# Fitting a nanobody to NirD

Our subject is a patch of beta strands and loops on NirD, the small subunit of nitrite reductase from Microbulbifer. The surface that the nanobody covered mixed a tryptophan, a leucine and prolines with charged side chains.

Here is the target: MSEVAITRAEWLQVCKRSDLVANSGVCALVGDRQIALFFLPDQEPQLYAIDNWDPIANAGVIGRGIVAEIDGELTVASPLYKQHYRLTDGQCLEEEDIKLDSFPVAFEGDDVLIQVDQ

And here is the starting nanobody: EVQLVESGGGLVQPGGSLTLSCAASGSDFSLYRVAWYRQAPGKKRELVAEIGLRSRINYMDSVKGRFTISRDNAKNSVYLQMNSLRAEDTAVYYCAARLVQYPNGELKHWGQGTLVTVSS

A model of the two together, with the target as the first chain:
């Protein structure tokens, strides 16, 4: 019988560094969550993780969005309705009340690690 | 910003043991790689042990097998268990932490240090 509250890895391996695509998003499944990962090698931080679900579009499409900088903020434009979500915290720039979950993510060697238990 | 406080230093006989603690406040320590450094008088500061986020641990050669680094994220703390201490281990020991998200422009935070003296 598995226990749902296993917390052995506040940090979980989600993929390898080689699975990421520079300046683009990839979608990863962590447990039952779809997470959009963005690897921006010329930025600090280089990695970002936000929920893949776009509540405006009612679809899991954020990882397919286009990365853009708006007024000094790194964002992803939703593929369907073009609203922008800030990569650091998931805040929609056009709709104050809409914010995607965001997650700590980092490299450890060739591993990409994420925290989703927050 | 994260604040680090070391404790557990003191005077110990050769062959003895000490446990150093690094307690963090002001930020979630689980977001940091943590290392212990030491500096003896007239020497450069040197990396002693380093612990990553999940399983990566590194030790300098001279302490391998004698020192054990561990972390307890629930207590926002990292520990250095020092066994089989030798006179050359005498130094001020510093805890340092850096955000794992910033590998190229690393931010390092230092504690004030704790003195370990190994002497008969």
């Amino acid at each position: 019988m598995s226990e749902v509250a296993i917390t052995r890895a506040e940090w979980l391996q989600v993929c390898k560094r080689s699975d990421l695509v520079a300046n683009s998003g990839v979608c990863a499944l962590v447990g039952d969550r779809q997470i959009a990962l963005f690897f921006l090698p010329d930025q600090e931080p280089q990695l970002y993780a936000i929920d893949n679900w776009d509540p405006i579009a009612n679809a899991g499409v954020i990882g397919r969005g286009i990365v853009a900088e708006i007024d000094g903020e790194l964002t992803v434009a939703s593929p369907l309705y073009k609203q922008h979500y800030r990569l650091t915290d998931g805040q929609c720039l056009e709709e104050e009340d809409i914010k995607l979950d965001s997650f700590p993510v980092a490299f450890e060697g060739d591993d990409v690690l994420i925290q989703v238990d927050q | 910003e994260v604040q680090l406080v070391e404790s557990g230093g003191g005077l110990v006989q050769p062959g003895g043991s000490l446990t150093l603690s690094c307690a963090a406040s002001g930020s979630d320590f689980s977001l940091y790689r943590v290392a212990w450094y030491r500096q003896a008088p007239g020497k450069k500061r040197e990396l002693v042990a380093e612990i990553g986020l999940r399983s990566r641990i590194n030790y300098m050669d001279s302490v391998k097998g004698r020192f054990t680094i561990s972390r307890d994220n629930a207590k926002n703390s990292v520990y250095l268990q020092m066994n089989s201490l030798r006179a050359e281990d005498t130094a001020v020991y510093y805890c340092a932490a850096r955000l794992v998200q910033y590998p190229n422009g690393e931010l390092k935070h230092w504690g004030q240090g704790t003195l370990v003296t190994v002497s008969s």

All the structures and binding outcomes we will discuss came from computation, and none was measured. Numbering is sequential along each chain, without an antibody scheme. A script made each candidate from the running best, initially the starting nanobody, and we compare the two each time.

## Candidate 1

We begin with S30N + L31F + N104D. In CDR1, S30 hydrogen-bonded to NirD's W11 and Q115, and L31 lay against its W11 and P104. In CDR3, N104 grazed target E44.

The combination was computed to be strongly unfavorable. No reliable binding pose emerged, so contacts could not explain why.

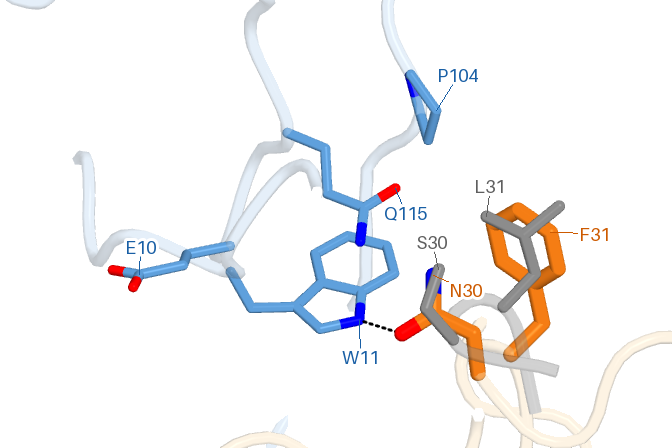
S30N + L31F near target W11, P104 and Q115, with old side chains gray, new ones orange and target residues blue. In every panel, a dashed line is a polar contact in that particular model; the text counts only contacts that most of the models share.

## Candidate 2

S30N + V100A + P103T revisited that serine. In CDR3, V100 touched NirD's W11 and A106, while P103 hardly reached its E44.

This was computed to be favorable and became the running best. N30 kept the backbone bond to target W11 and exchanged target Q115 for the backbone of A9. A100 still touched the tryptophan, now joined by binder R54. T103 hydrogen-bonded to target E44 through both backbone and side chain. Proline can donate neither bond, a plausible reason for the gain, though no change was isolated.

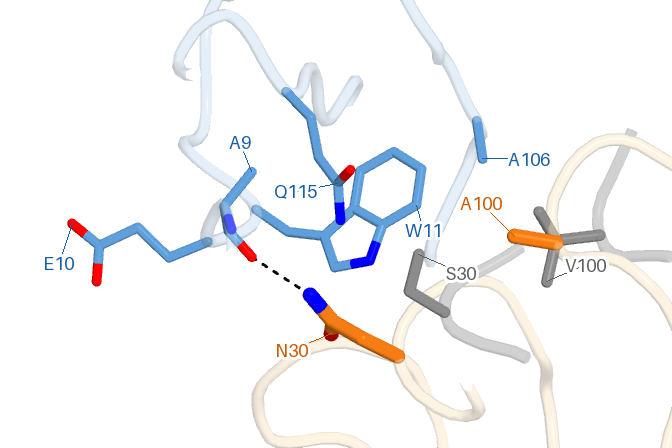
S30N + V100A beside target A9, W11, A106 and Q115.

## Candidate 3

Next came D28Y + R54T + Y102I. D28 formed a salt bridge with NirD's R8. R54, in CDR2, contacted target W11, L113 and E108, and Y102 covered target E44 and P45.

The computed effect was very unfavorable. T54 kept its partners, but Y28 lost steady contact and I102 only brushed the glutamate. Losing both the salt bridge and the aromatic cover probably hurt.

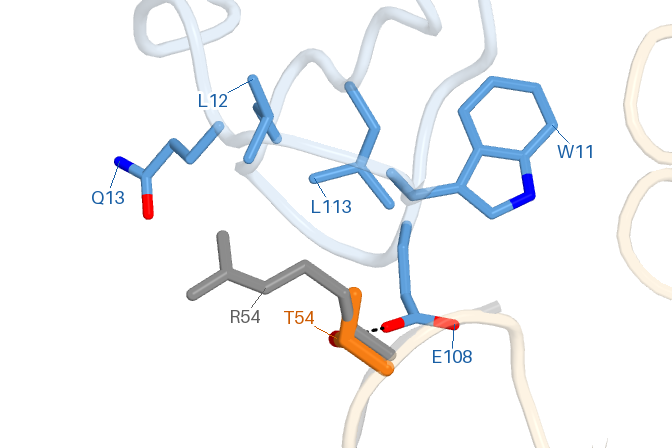
R54T among target W11, E108 and L113.

## Candidate 4

D28L + S55T + Q101L replaced the same aspartate, along with S55, whose backbone bonded to NirD's E108, and Q101, which rested on its P45.

These changes were computed to be highly unfavorable. L28 disengaged, T55 lost the bond, and L101 moved to target P104. Leucine cannot form a salt bridge, which may explain part of the cost.

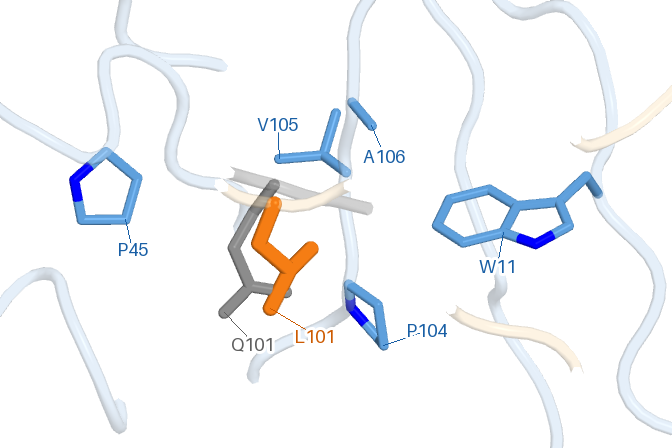
Q101L near target P45 and P104.

## Candidate 5

Consider N30F + R56T + N104Y. N30 had hydrogen-bonded to NirD's A9 and W11, R56 had a backbone bond to its E108, and N104 skimmed its E44.

The result was computed to be unfavorable by a wide margin. The nanobody could not be placed with confidence, leaving the cause open.

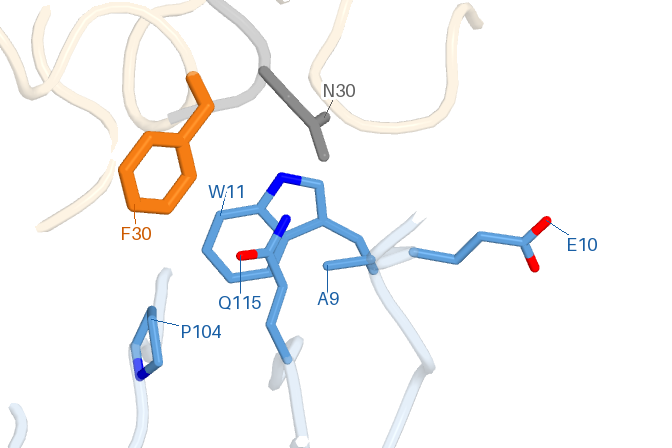
N30F beside target A9, W11 and Q115.

## Candidate 6

L53R + Y102H + T103R involved two loops. L53 nestled against NirD's W11 and L113, while Y102 and T103 held its E44.

They were computed to be sharply unfavorable together, with no dependable pose. Putting a charge in the leucine's hydrophobic setting was one possible cause.

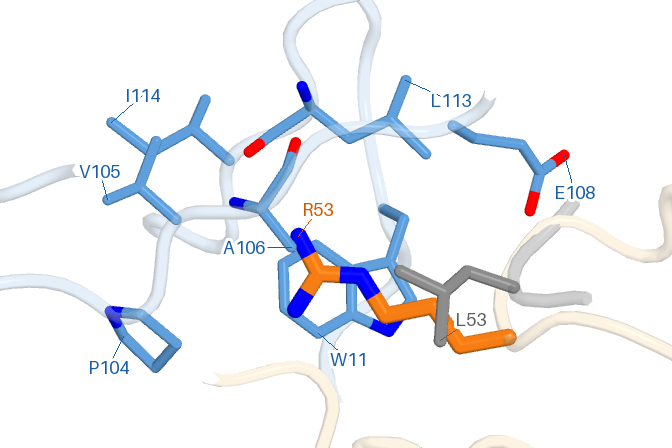
L53R laid onto the earlier pose, near target W11 and L113.

## Candidate 7

In L53E + R54T + Q101Y, both CDR2 residues touching NirD's W11 and L113 were replaced, as was the glutamine on its P45.

The computed outcome was heavily unfavorable, and the pose uncertain. Both charges at position 53 had now accompanied large losses, suggesting a preference for a nonpolar side chain.

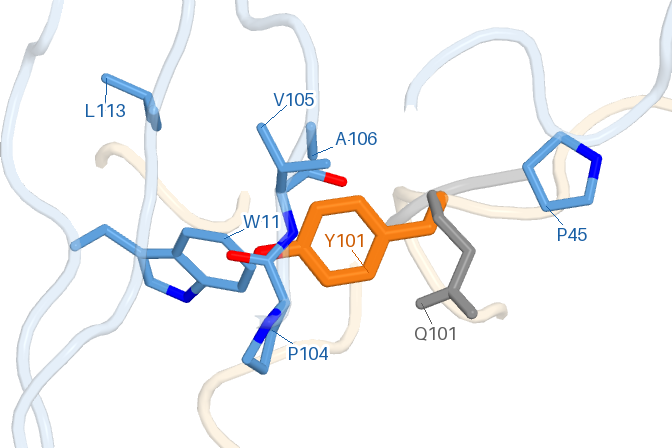
Q101Y laid onto the earlier pose, near target P45 and P104.

## Candidate 8

N30I + G52A + Y102D altered the asparagine bonded to NirD's A9 and W11, a glycine scarcely meeting its E108, and the tyrosine over its E44 and P45.

This candidate was computed to be unfavorable. I30 and A52 both rested against the target, but D102 brought negative charge close to target E44. Repulsion and the missing ring may have outweighed that packing.

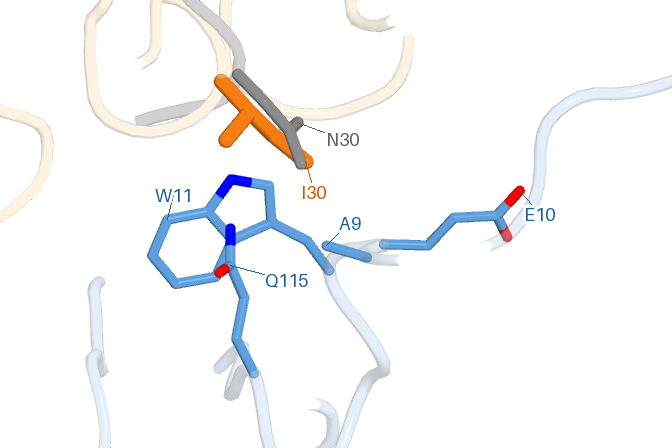
N30I next to target A9 and W11.

## Candidate 9

Then came R33E + S55R + Y102N. R33 hydrogen-bonded to the backbone of NirD's F107, S55 bonded to its E108, and Y102 lay across its E44 and P45.

The set was computed to be unfavorable. The pose shifted, N102 reached target Q46, and neither E33 nor R55 kept the old bond. Glutamate normally cannot replace arginine as a hydrogen-bond donor, which may have contributed.

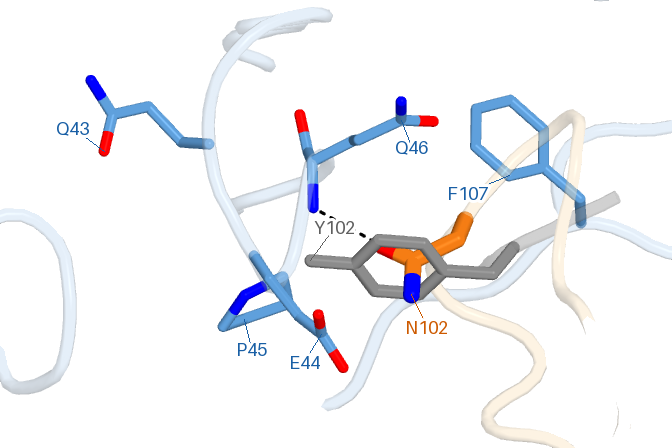
Y102N near target E44, P45 and Q46, with the old binder laid onto the new pose.

## Candidate 10

D28S + L31F + S55L changed the partners of NirD's R8, P104 and E108, respectively.

Their joint effect was computed to be unfavorable. L55 preserved the backbone bond, F31 met target Q115 instead, and S28 had no lasting contact. The lost salt bridge was again a suspect.

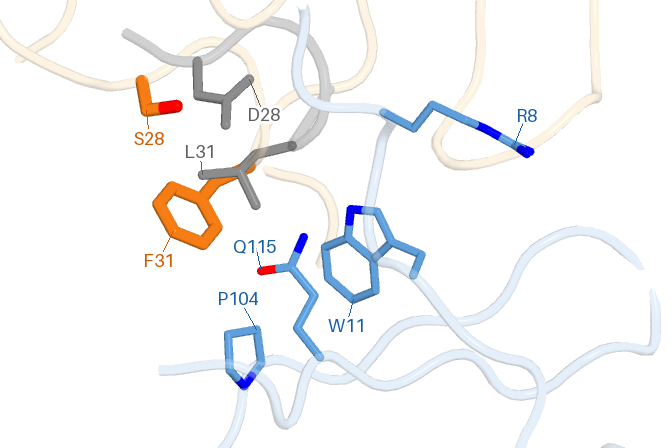
L31F + D28S with target R8, P104 and Q115.

## Candidate 11

A100M + Y102E + T103Y stayed within CDR3, where A100 touched NirD's W11 and the other two engaged its E44.

The rebuilt loop was computed to be unfavorable. In a shifted pose, M100 paired backbones with target F107, and Y103 reached target R17, Q46, F107 and D110. But E102 sat near the like-charged target E44, and the new contacts apparently did not compensate.

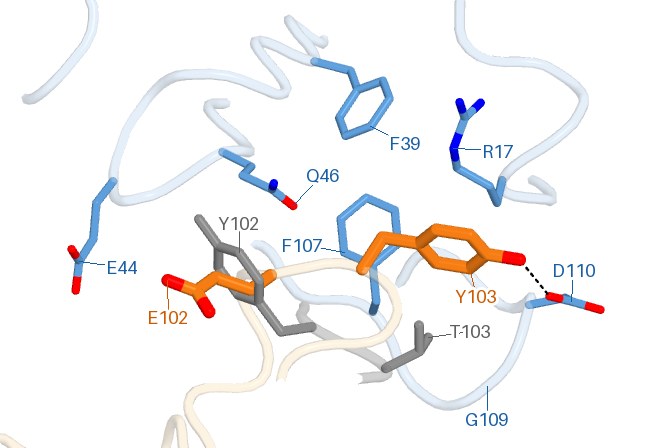
T103Y + Y102E near target R17, E44, Q46 and F107, with the old binder laid onto the new pose.

## Candidate 12

With D28Y + R54P + T103K, the contacts at stake were D28's with NirD's R8, R54's with its W11, L113 and E108, and T103's with its E44.

The computed result was strongly unfavorable, without a trustworthy pose. Proline restricts the backbone and lacks an amide hydrogen, so it might have disrupted CDR2.

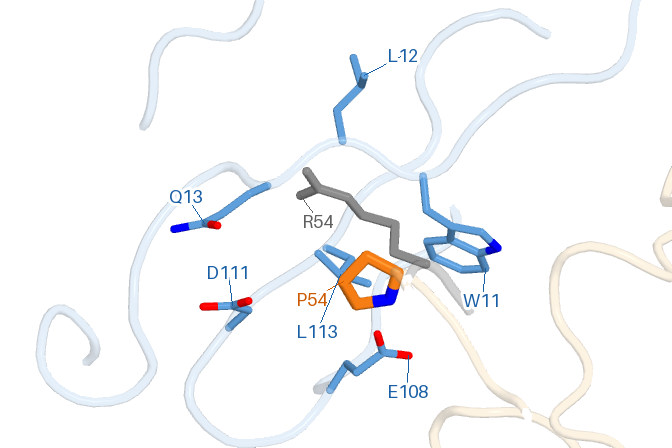
R54P laid onto the earlier pose, near target W11, E108 and L113.

## Candidate 13

R54N + A100L + T103N replaced two residues touching NirD's W11 and the threonine bonded to its E44.

This trio was computed to be very unfavorable. Without a credible pose, there were no contacts to account for it.

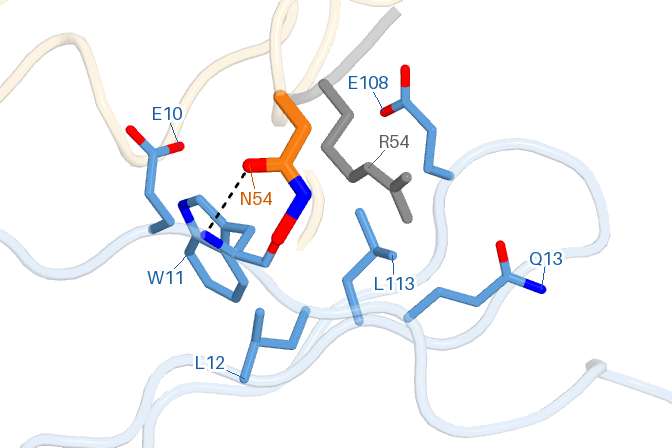
R54N beside target W11, E108 and L113.

## Candidate 14

Now take G52T + G105D + K108T. G52 just brushed NirD's E108, while the nanobody's G105 and K108 had no stable target contact.

The combination was computed to be favorable, and all three changes entered the running best. T52 pressed against target E108, while D105 and T108 remained unengaged. Binder R54 gained salt bridges to target E108 and D111, although binder R56 let go and N30 lost one bond. Threonine may have steadied CDR2 for this charge pairing, but the other changes could also have mattered.

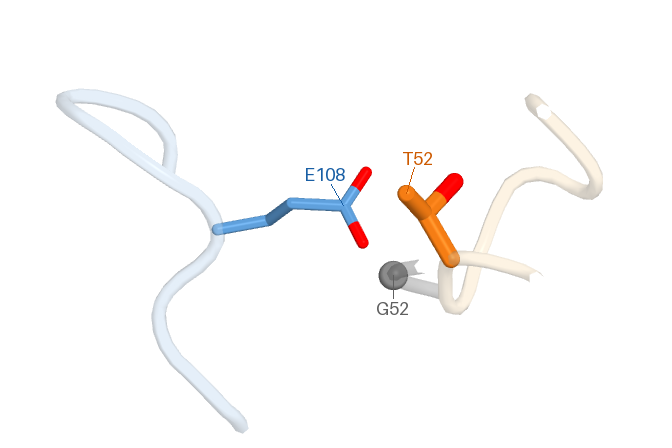
G52T beside target E108.

## Candidate 15

F29I + L31F + L107Y followed. F29 had no persistent target contact, L31 rested on NirD's P104, and L107 on its E44.

Against the new running best, this was computed to be highly unfavorable. F31 added contact with target W11, but Y107 disengaged, and binder R33, A100 and Q101 lost contacts. Every candidate containing L31F had lost ground, so perhaps the ring was too bulky.

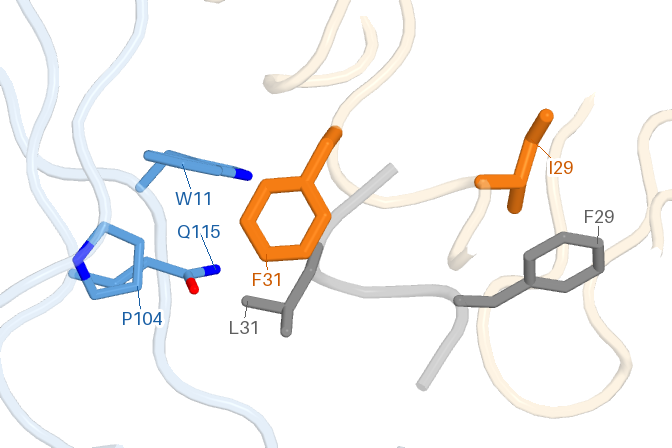
L31F + F29I near target W11, P104 and Q115.

## Candidate 16

T52A + A100M + Y102K changed the threonine against NirD's E108, the alanine against its W11, and the tyrosine over its E44 and P45.

The effect was computed to be heavily unfavorable. The pose moved, and M100 and K102 both met target P104. Lysine formed no salt bridge with target E44, and binder R54 lost its bridge to target E108. An opposite charge alone seemed a poor substitute for tyrosine's fit.

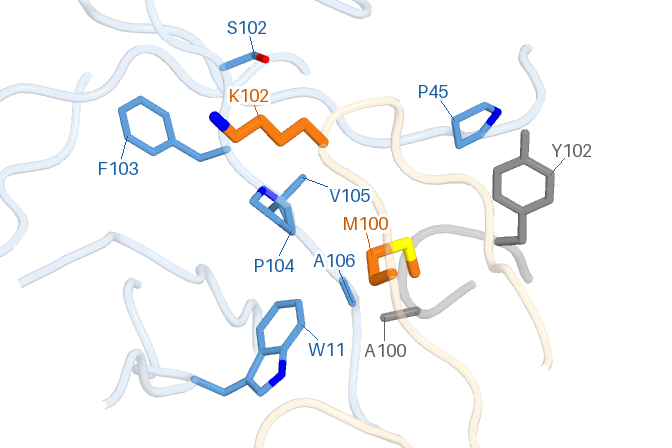
A100M + Y102K near target W11, P45 and P104.

## What NirD wants from a binder

The best design was candidate 14, carrying S30N + G52T + V100A + P103T + G105D + K108T. It was computed to be far more favorable than the start, with a moderately confident interface.

Its sequence was: EVQLVESGGGLVQPGGSLTLSCAASGSDFNLYRVAWYRQAPGKKRELVAEITLRSRINYMDSVKGRFTISRDNAKNSVYLQMNSLRAEDTAVYYCAARLAQYTNDELTHWGQGTLVTVSS

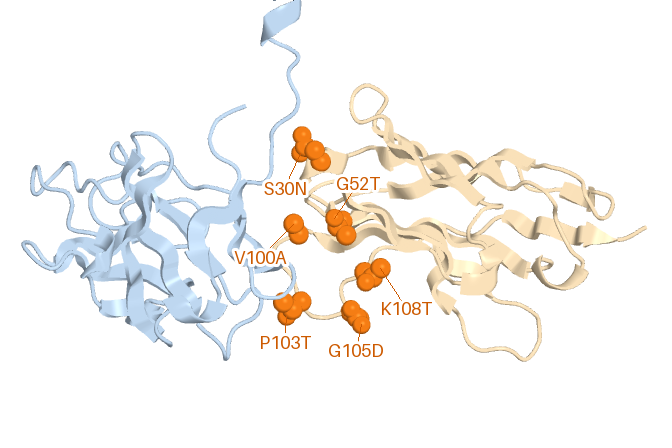
The final complex, with NirD pale blue, the nanobody pale orange and side chains differing from the start as orange spheres.

Because changes came in threes, the lessons for single positions are inferences. The predictions favored compact hydrophobic contacts: binder L53 and A100 on target W11, and L31 on target P104. Around them, they favored binder D28 opposite target R8, R33 donating to the backbone of target F107, and R54 bridging target E108 and D111, with T52 alongside. At target E44, they preferred the ring of binder Y102 and the hydrogen bonds of T103.

They disfavored candidates with charge at binder position 53, extra bulk at 31 or 100, or any tested replacement of D28, R54 or Y102, including acids that faced target E44 with a like charge.